Reshaping a minibinder against a MarR family regulator

A lone histidine sits among the nonpolar and charged side chains of a mostly helical site on the target, a MarR family winged helix-turn-helix transcriptional regulator from Mycobacteriales.

The target sequence: MTGSIRNDDALNSLVAPVIELHAEFVQAARVISGPHSLTPAQWQVLGAIVEQPYPVAEIARTIGLGLARQSVQRVADDLVARGWAYWRNNPKHRKAKLLVPTPRGAAAVSDMRRDYHDWALRVGAAIGADQLAEFQHIVETLVAASQDFRADYSAPTDG

The starting minibinder, 84 residues long: SLFPPPNLFISYEYLQFVLAFTMNQLAKSDGSLSDEKKRERRRELEELGERLIEVFEANGPDIEERYEDIYQELVDVLRKIRRA

That histidine, H22, meets the binder's third helix, which also forms salt bridges with target E20, E24 and R30. The binder's first helix covers target V15, A16 and I19, and its N-terminal loop lies against target P40, A41 and Q44. Every structure and outcome here is predicted by computation, with nothing measured. Each variant is built on the current lead, initially the starting design, and compared with it.

What does Q72I, in the binder's third helix, do? The variant ranks about level with the current lead and is not kept. Glutamine hydrogen-bonds to the backbone of target A23 and rests against Q27, while isoleucine touches both without the bond. Either the bond is worth little, or nonpolar contact makes up for it.

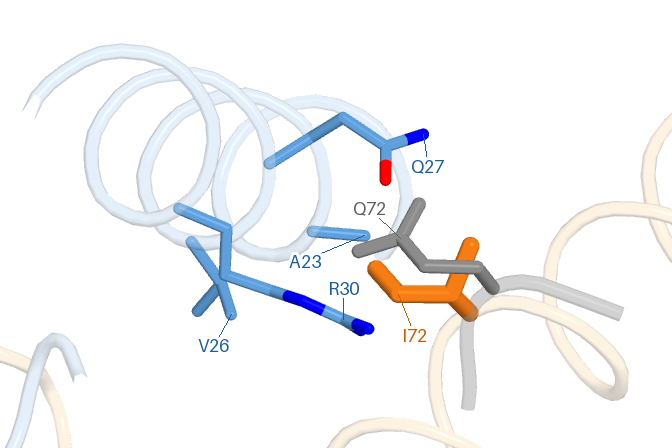
Q72I beside target A23, V26, Q27 and R30, with the old side chain gray, the new one orange and target residues blue. The close-ups each come from a single predicted structure, whose polar contacts are dashed; the discussion ignores those that don't recur across predictions.

How do P5N, F21Y and R79A fare together? Predicted binding is far weaker. In the current lead, loop residue P5 touches target Y116, F21 in the first helix covers target V15, A16 and I19, and R79 in the third pairs with target E20 and E24. The variant cannot be placed reliably on the target. A hydroxyl on a nonpolar patch or the missing positive charge could hurt, but no single change can be blamed.

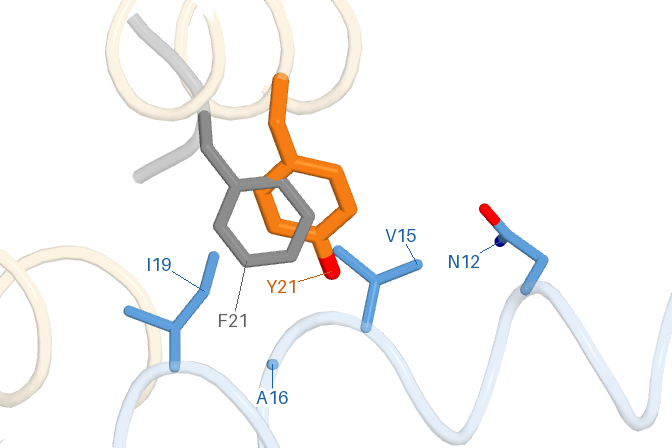
F21Y with target N12, V15, A16 and I19.

What follows from V18L, a slightly larger side chain in the first helix? The variant ranks lower. Both residues touch target I19, but binder Y71 now loses its hydrogen bond to the I19 backbone and its packing against target H22, while gaining contact with V26. The extra bulk may nudge the neighboring interface out of position.

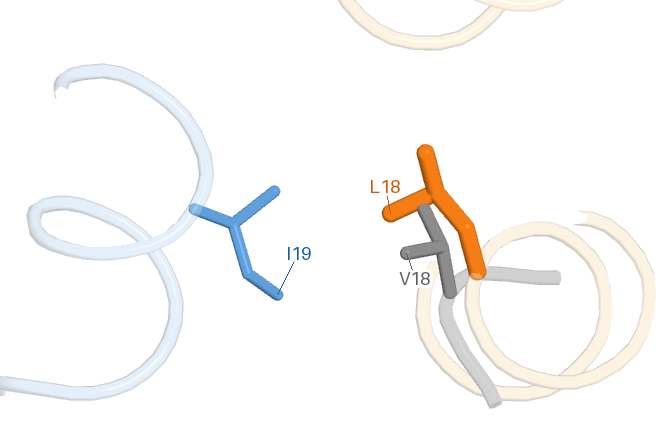
V18L with target I19.

How does the binder's loop respond to I10R? Predicted binding becomes much weaker. Isoleucine only grazes target H22 and V26, and arginine only grazes V26, so direct contacts explain little. Elsewhere, despite some new packing, binder F9 leaves target I63, and hydrogen bonds from binder E68 to target R30 and from binder Y71 to target I19 disappear. A long, charged side chain may unsettle how the loop sits.

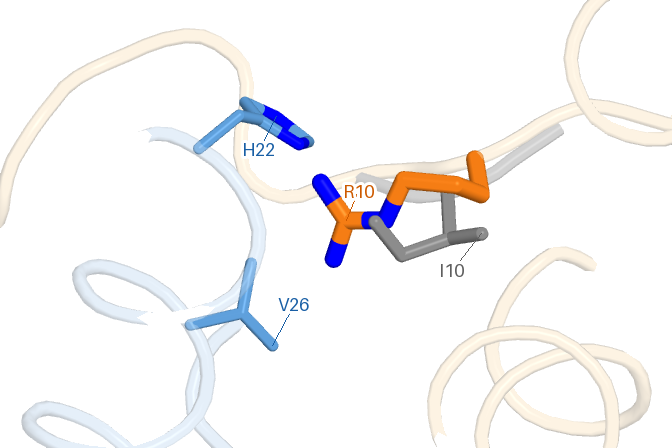
I10R with target H22 and V26.

What happens when F21H exchanges one ring for another in the first helix? The variant ranks far lower. Phenylalanine lies across target V15, A16 and I19, whereas histidine yields no trustworthy bound arrangement. Because this change comes alone, it shows that position 21 matters to the prediction. A smaller, polar ring probably suits those nonpolar side chains poorly.

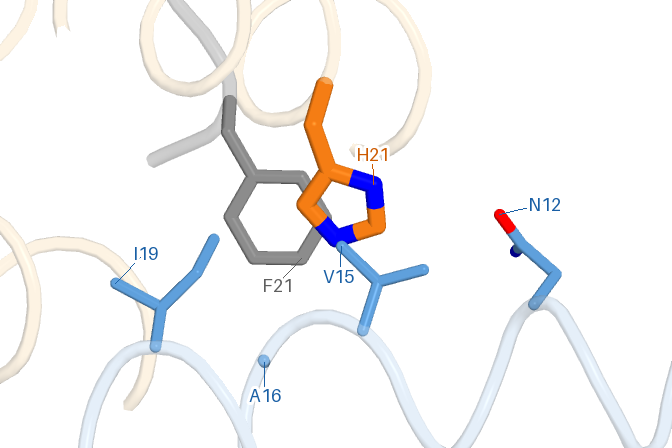
F21H with target N12, V15, A16 and I19.

And what does histidine do in the third helix, as Y71H? Predicted binding is essentially unchanged, and tyrosine stays. Its hydrogen bonds to target H22 and the I19 backbone vanish, leaving histidine against target A23 and V26. Other contacts rearrange, including a new salt bridge from binder E64 to target R74, which may offset the losses.

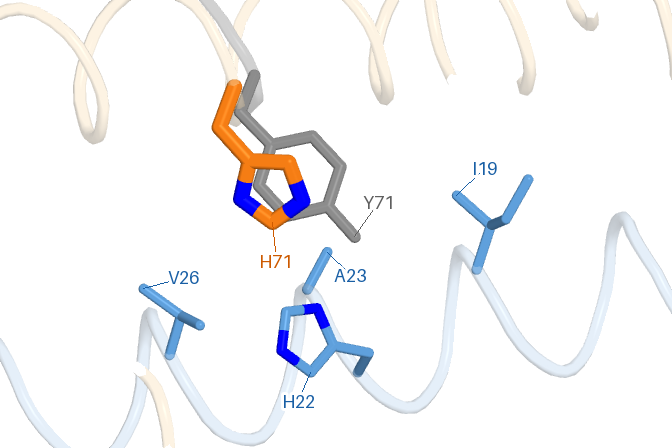
Y71H with target I19, H22, A23 and V26.

Where does F17V, which removes a ring from the first helix, rank? It comes out about even, and the current lead stands. Phenylalanine only brushes target V15 and I19, and valine makes no lasting contact. Unlike binder F21, a helical turn away, this ring seems to contribute little.

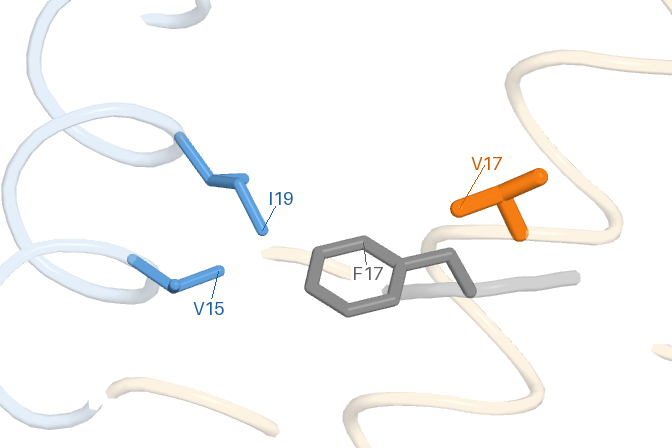
F17V with target V15 and I19.

What comes of combining L8F, F21G and R79H? The variant ranks far below the current lead. Beforehand, loop residue L8 nestles against target V26, A29 and P40, F21 covers the patch around target I19, and R79 pairs with target E20 and E24. Afterward, no dependable complex emerges. Glycine strips away the ring at position 21 and tends to destabilize helices, making it a plausible cause, though the other changes may contribute.

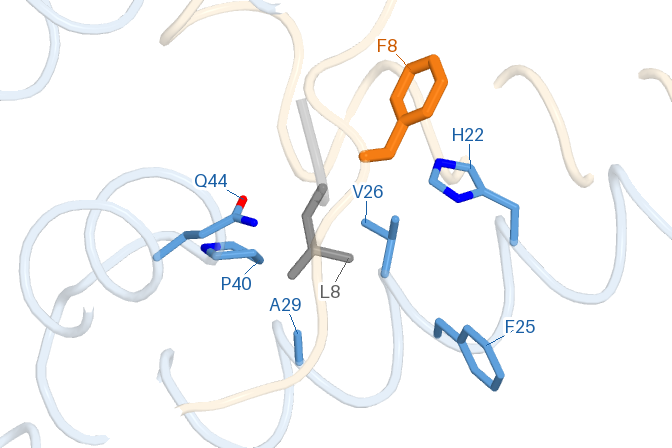
L8F with target H22, F25, V26, A29, P40 and Q44.

What does a charge reversal in the third helix, E68K, bring? Predicted binding is far weaker. Glutamate forms a salt bridge with target R30 and lies against P40, while the lysine variant has no convincing placement. A likely reason is repulsion between the new positive charge and R30.

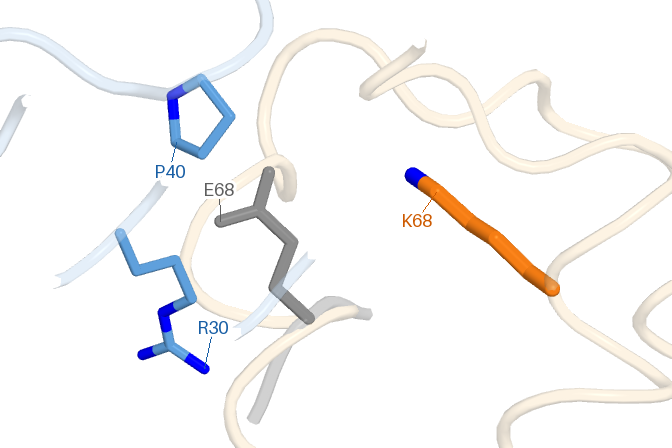
E68K laid onto the earlier design's pose, with target R30 and P40.

How does the first helix take F21P? The design ranks much lower. Its position on the target becomes uncertain, so no new contacts can be read. Proline is unlikely to span target V15, A16 and I19 as phenylalanine does, and it may distort the helix. Together with F21H, this suggests a need for a large nonpolar side chain here.

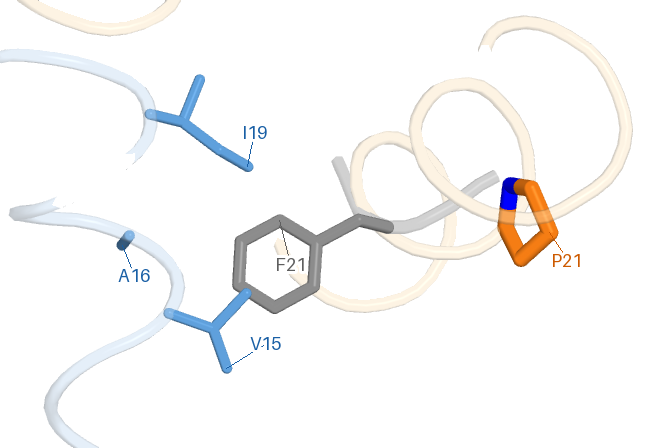
F21P laid onto the earlier design's pose, with target V15, A16 and I19.

What about the opposite exchange in the binder's loop, P5F? Predicted binding is stronger, and this variant becomes the current lead. Proline reaches only target Y116. Phenylalanine keeps that contact and adds target F25, A28, A29, I32, W43 and W119, apparently filling a hydrophobic, aromatic pocket that proline leaves largely vacant. Farther off, binder E64 gains a salt bridge with target R74.

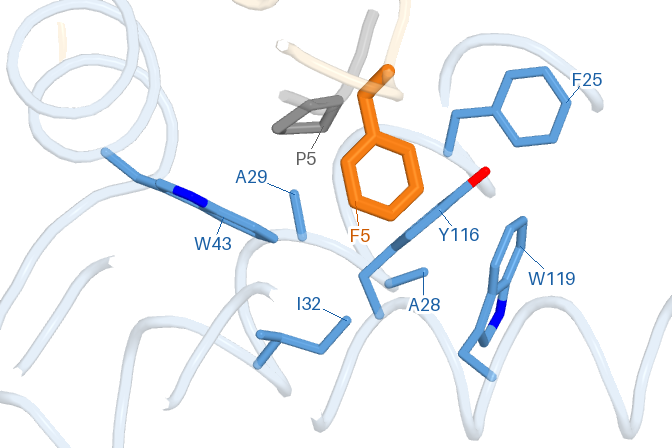
P5F with target F25, A28, A29, I32, W43, Y116 and W119.

What does phenylalanine do nearer the binder's N-terminus, as L2F? The variant ranks lower. Leucine skims target R113, whereas phenylalanine presses against it and gains a backbone hydrogen bond with target G47. However, packing is lost between binder L8 and target Q44, binder V18 and target I19, and binder I63 and target R74. The local gain may cost the wider fit.

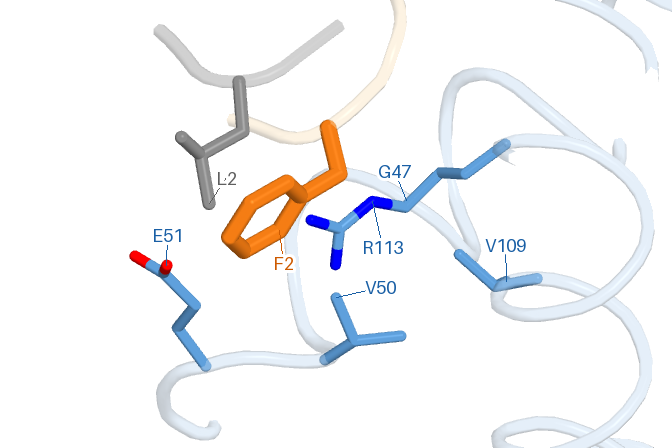
L2F with target G47, V50, E51, V109 and R113.

How do F9Y, V18I and E64V act as a group? Predicted binding is much weaker, and the binder shifts on the target. In the current lead, loop residue F9 sits among target A41, V45, L67, S71, V72 and V75, but tyrosine retains only L67. Binder E64, in the third helix, bonds to target S71 and R74, while valine merely brushes A41. Position 18 touches target I19 either way. A hydroxyl in a largely nonpolar pocket and a lost salt bridge are both reasonable suspects, and this variant cannot separate them.

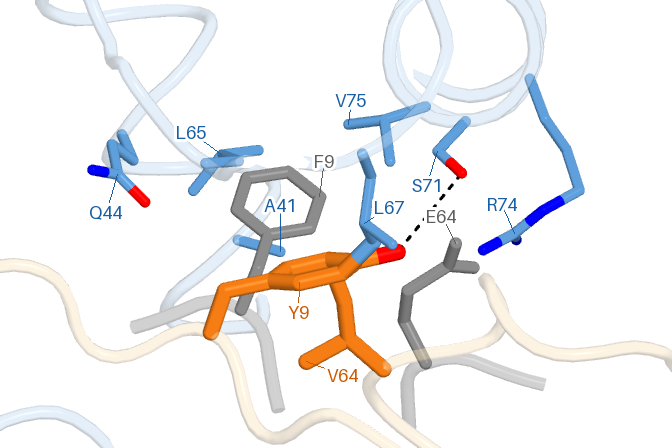
F9Y and E64V with target A41, Q44, L65, L67, S71, R74 and V75.

What results from E64R, D69H and R79F, all in the third helix? The variant ranks far lower. The original residues form salt bridges with target R74, R30 and E20, respectively, and their replacements give no reliable bound structure. Each change removes a complementary charge, and E64R would also put arginine near arginine. That probably explains the drop, though each one's share is unknown.

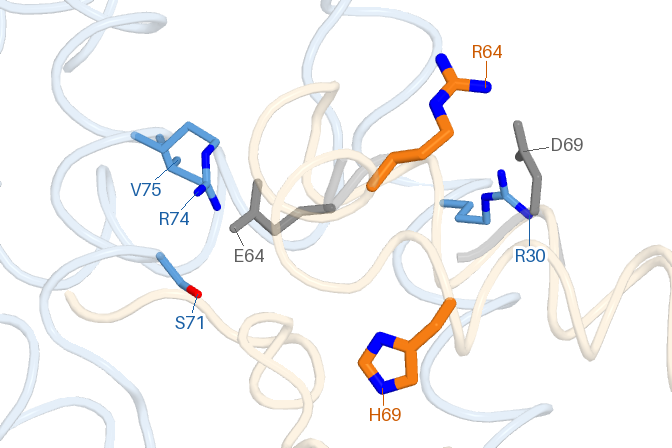
E64R and D69H laid onto the earlier design's pose, with target R30, S71, R74 and V75.

Where do L8A, Y71E and R83Y leave the design? It ranks higher, and all three changes pass into the current lead. In the loop, alanine gives up leucine's contacts with target V26 and A29, but touches P40 and A41 and keeps the backbone hydrogen bond to Q44. In the third helix, glutamate preserves a hydrogen bond to target H22, and Y83 grazes target E20 where arginine had no steady partner. Binder F3 now reaches target A29 and P40, and binder P4 reaches target W43. The smaller residue 8 may let the loop settle, but the credit cannot be assigned to one change.

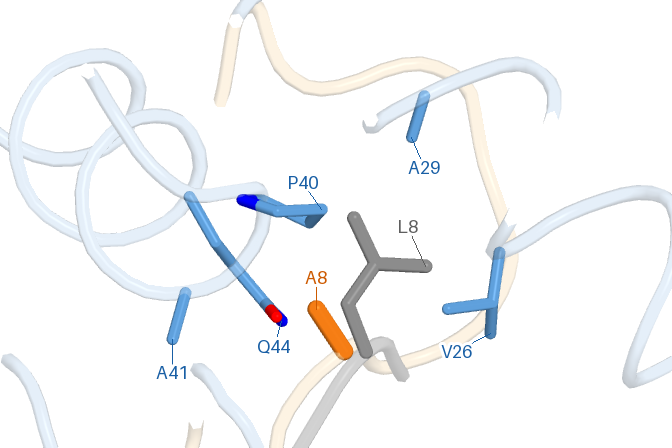
L8A with target V26, A29, P40, A41 and Q44.

What happens when E68I puts a nonpolar side chain in the third helix? Predicted binding is stronger, making this the current lead. Isoleucine lies against target V26, R30 and P40 as glutamate does, and although its salt bridge is gone, binder E65 forms one with R30. Position 68 thus seems to suit a hydrophobic residue when neighbors supply the charge. This also suggests that E68K suffers more from adding a positive charge than from removing a negative one.

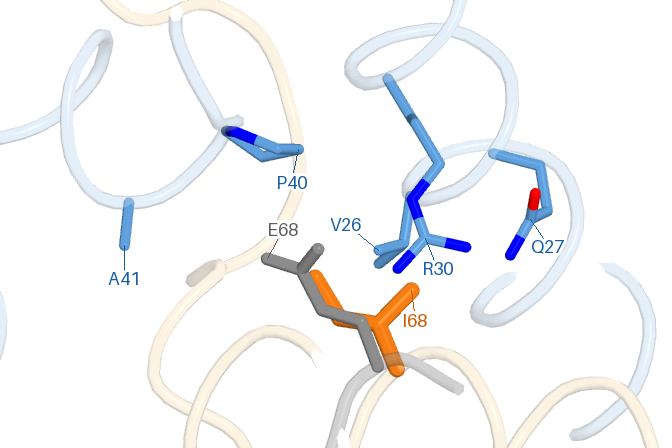
E68I with target V26, Q27, R30, P40 and A41.

What does L78M, farther along that helix, do? The ranking hardly moves, so leucine stays. Leucine touches target A16, and the longer, more flexible methionine also reaches I19 and E20. The added contacts bring no evident predicted benefit.

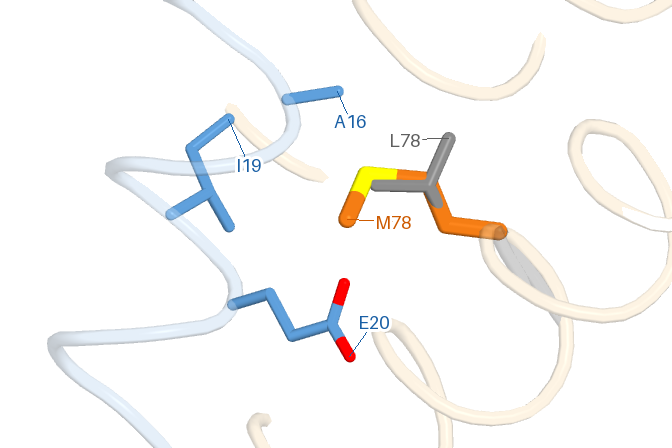
L78M with target A16, I19 and E20.

The best design overall carries P5F, L8A, E68I, Y71E and R83Y. It ranks far higher than the start, and its interface is predicted with confidence.

Its sequence: SLFPFPNAFISYEYLQFVLAFTMNQLAKSDGSLSDEKKRERRRELEELGERLIEVFEANGPDIEERYIDIEQELVDVLRKIRYA

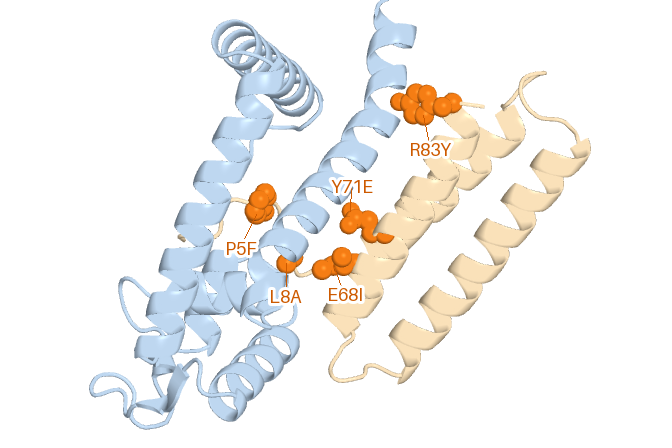
The whole final complex, with the target pale blue, the binder pale orange and side chains that differ from the start as orange spheres.

For this target, the predictions favor large nonpolar anchors: binder F5 in the pocket lined by target F25, W43, Y116 and W119, and binder F21 across target V15, A16 and I19. Binder F9, among target A41, V45, V72 and V75, looks like another, though it is never changed alone. Isoleucine at binder position 68 suits target V26 and P40. Alanine at 8, with its backbone bonded to target Q44, and glutamate at 71, bonded to target H22, are favored as part of a combination.

Around these, the predictions favor complementary charges, on evidence from contacts and grouped changes: binder E64 facing target R74, binder E65 and D69 facing target R30, and binder R79 and R82 facing target E20. Binder positions 17, 72 and 78 tolerate the replacements tried. The predictions disfavor polar or helix-breaking residues at 21, positive charge at 10 or 68, and the extra bulk of phenylalanine at 2 or leucine at 18.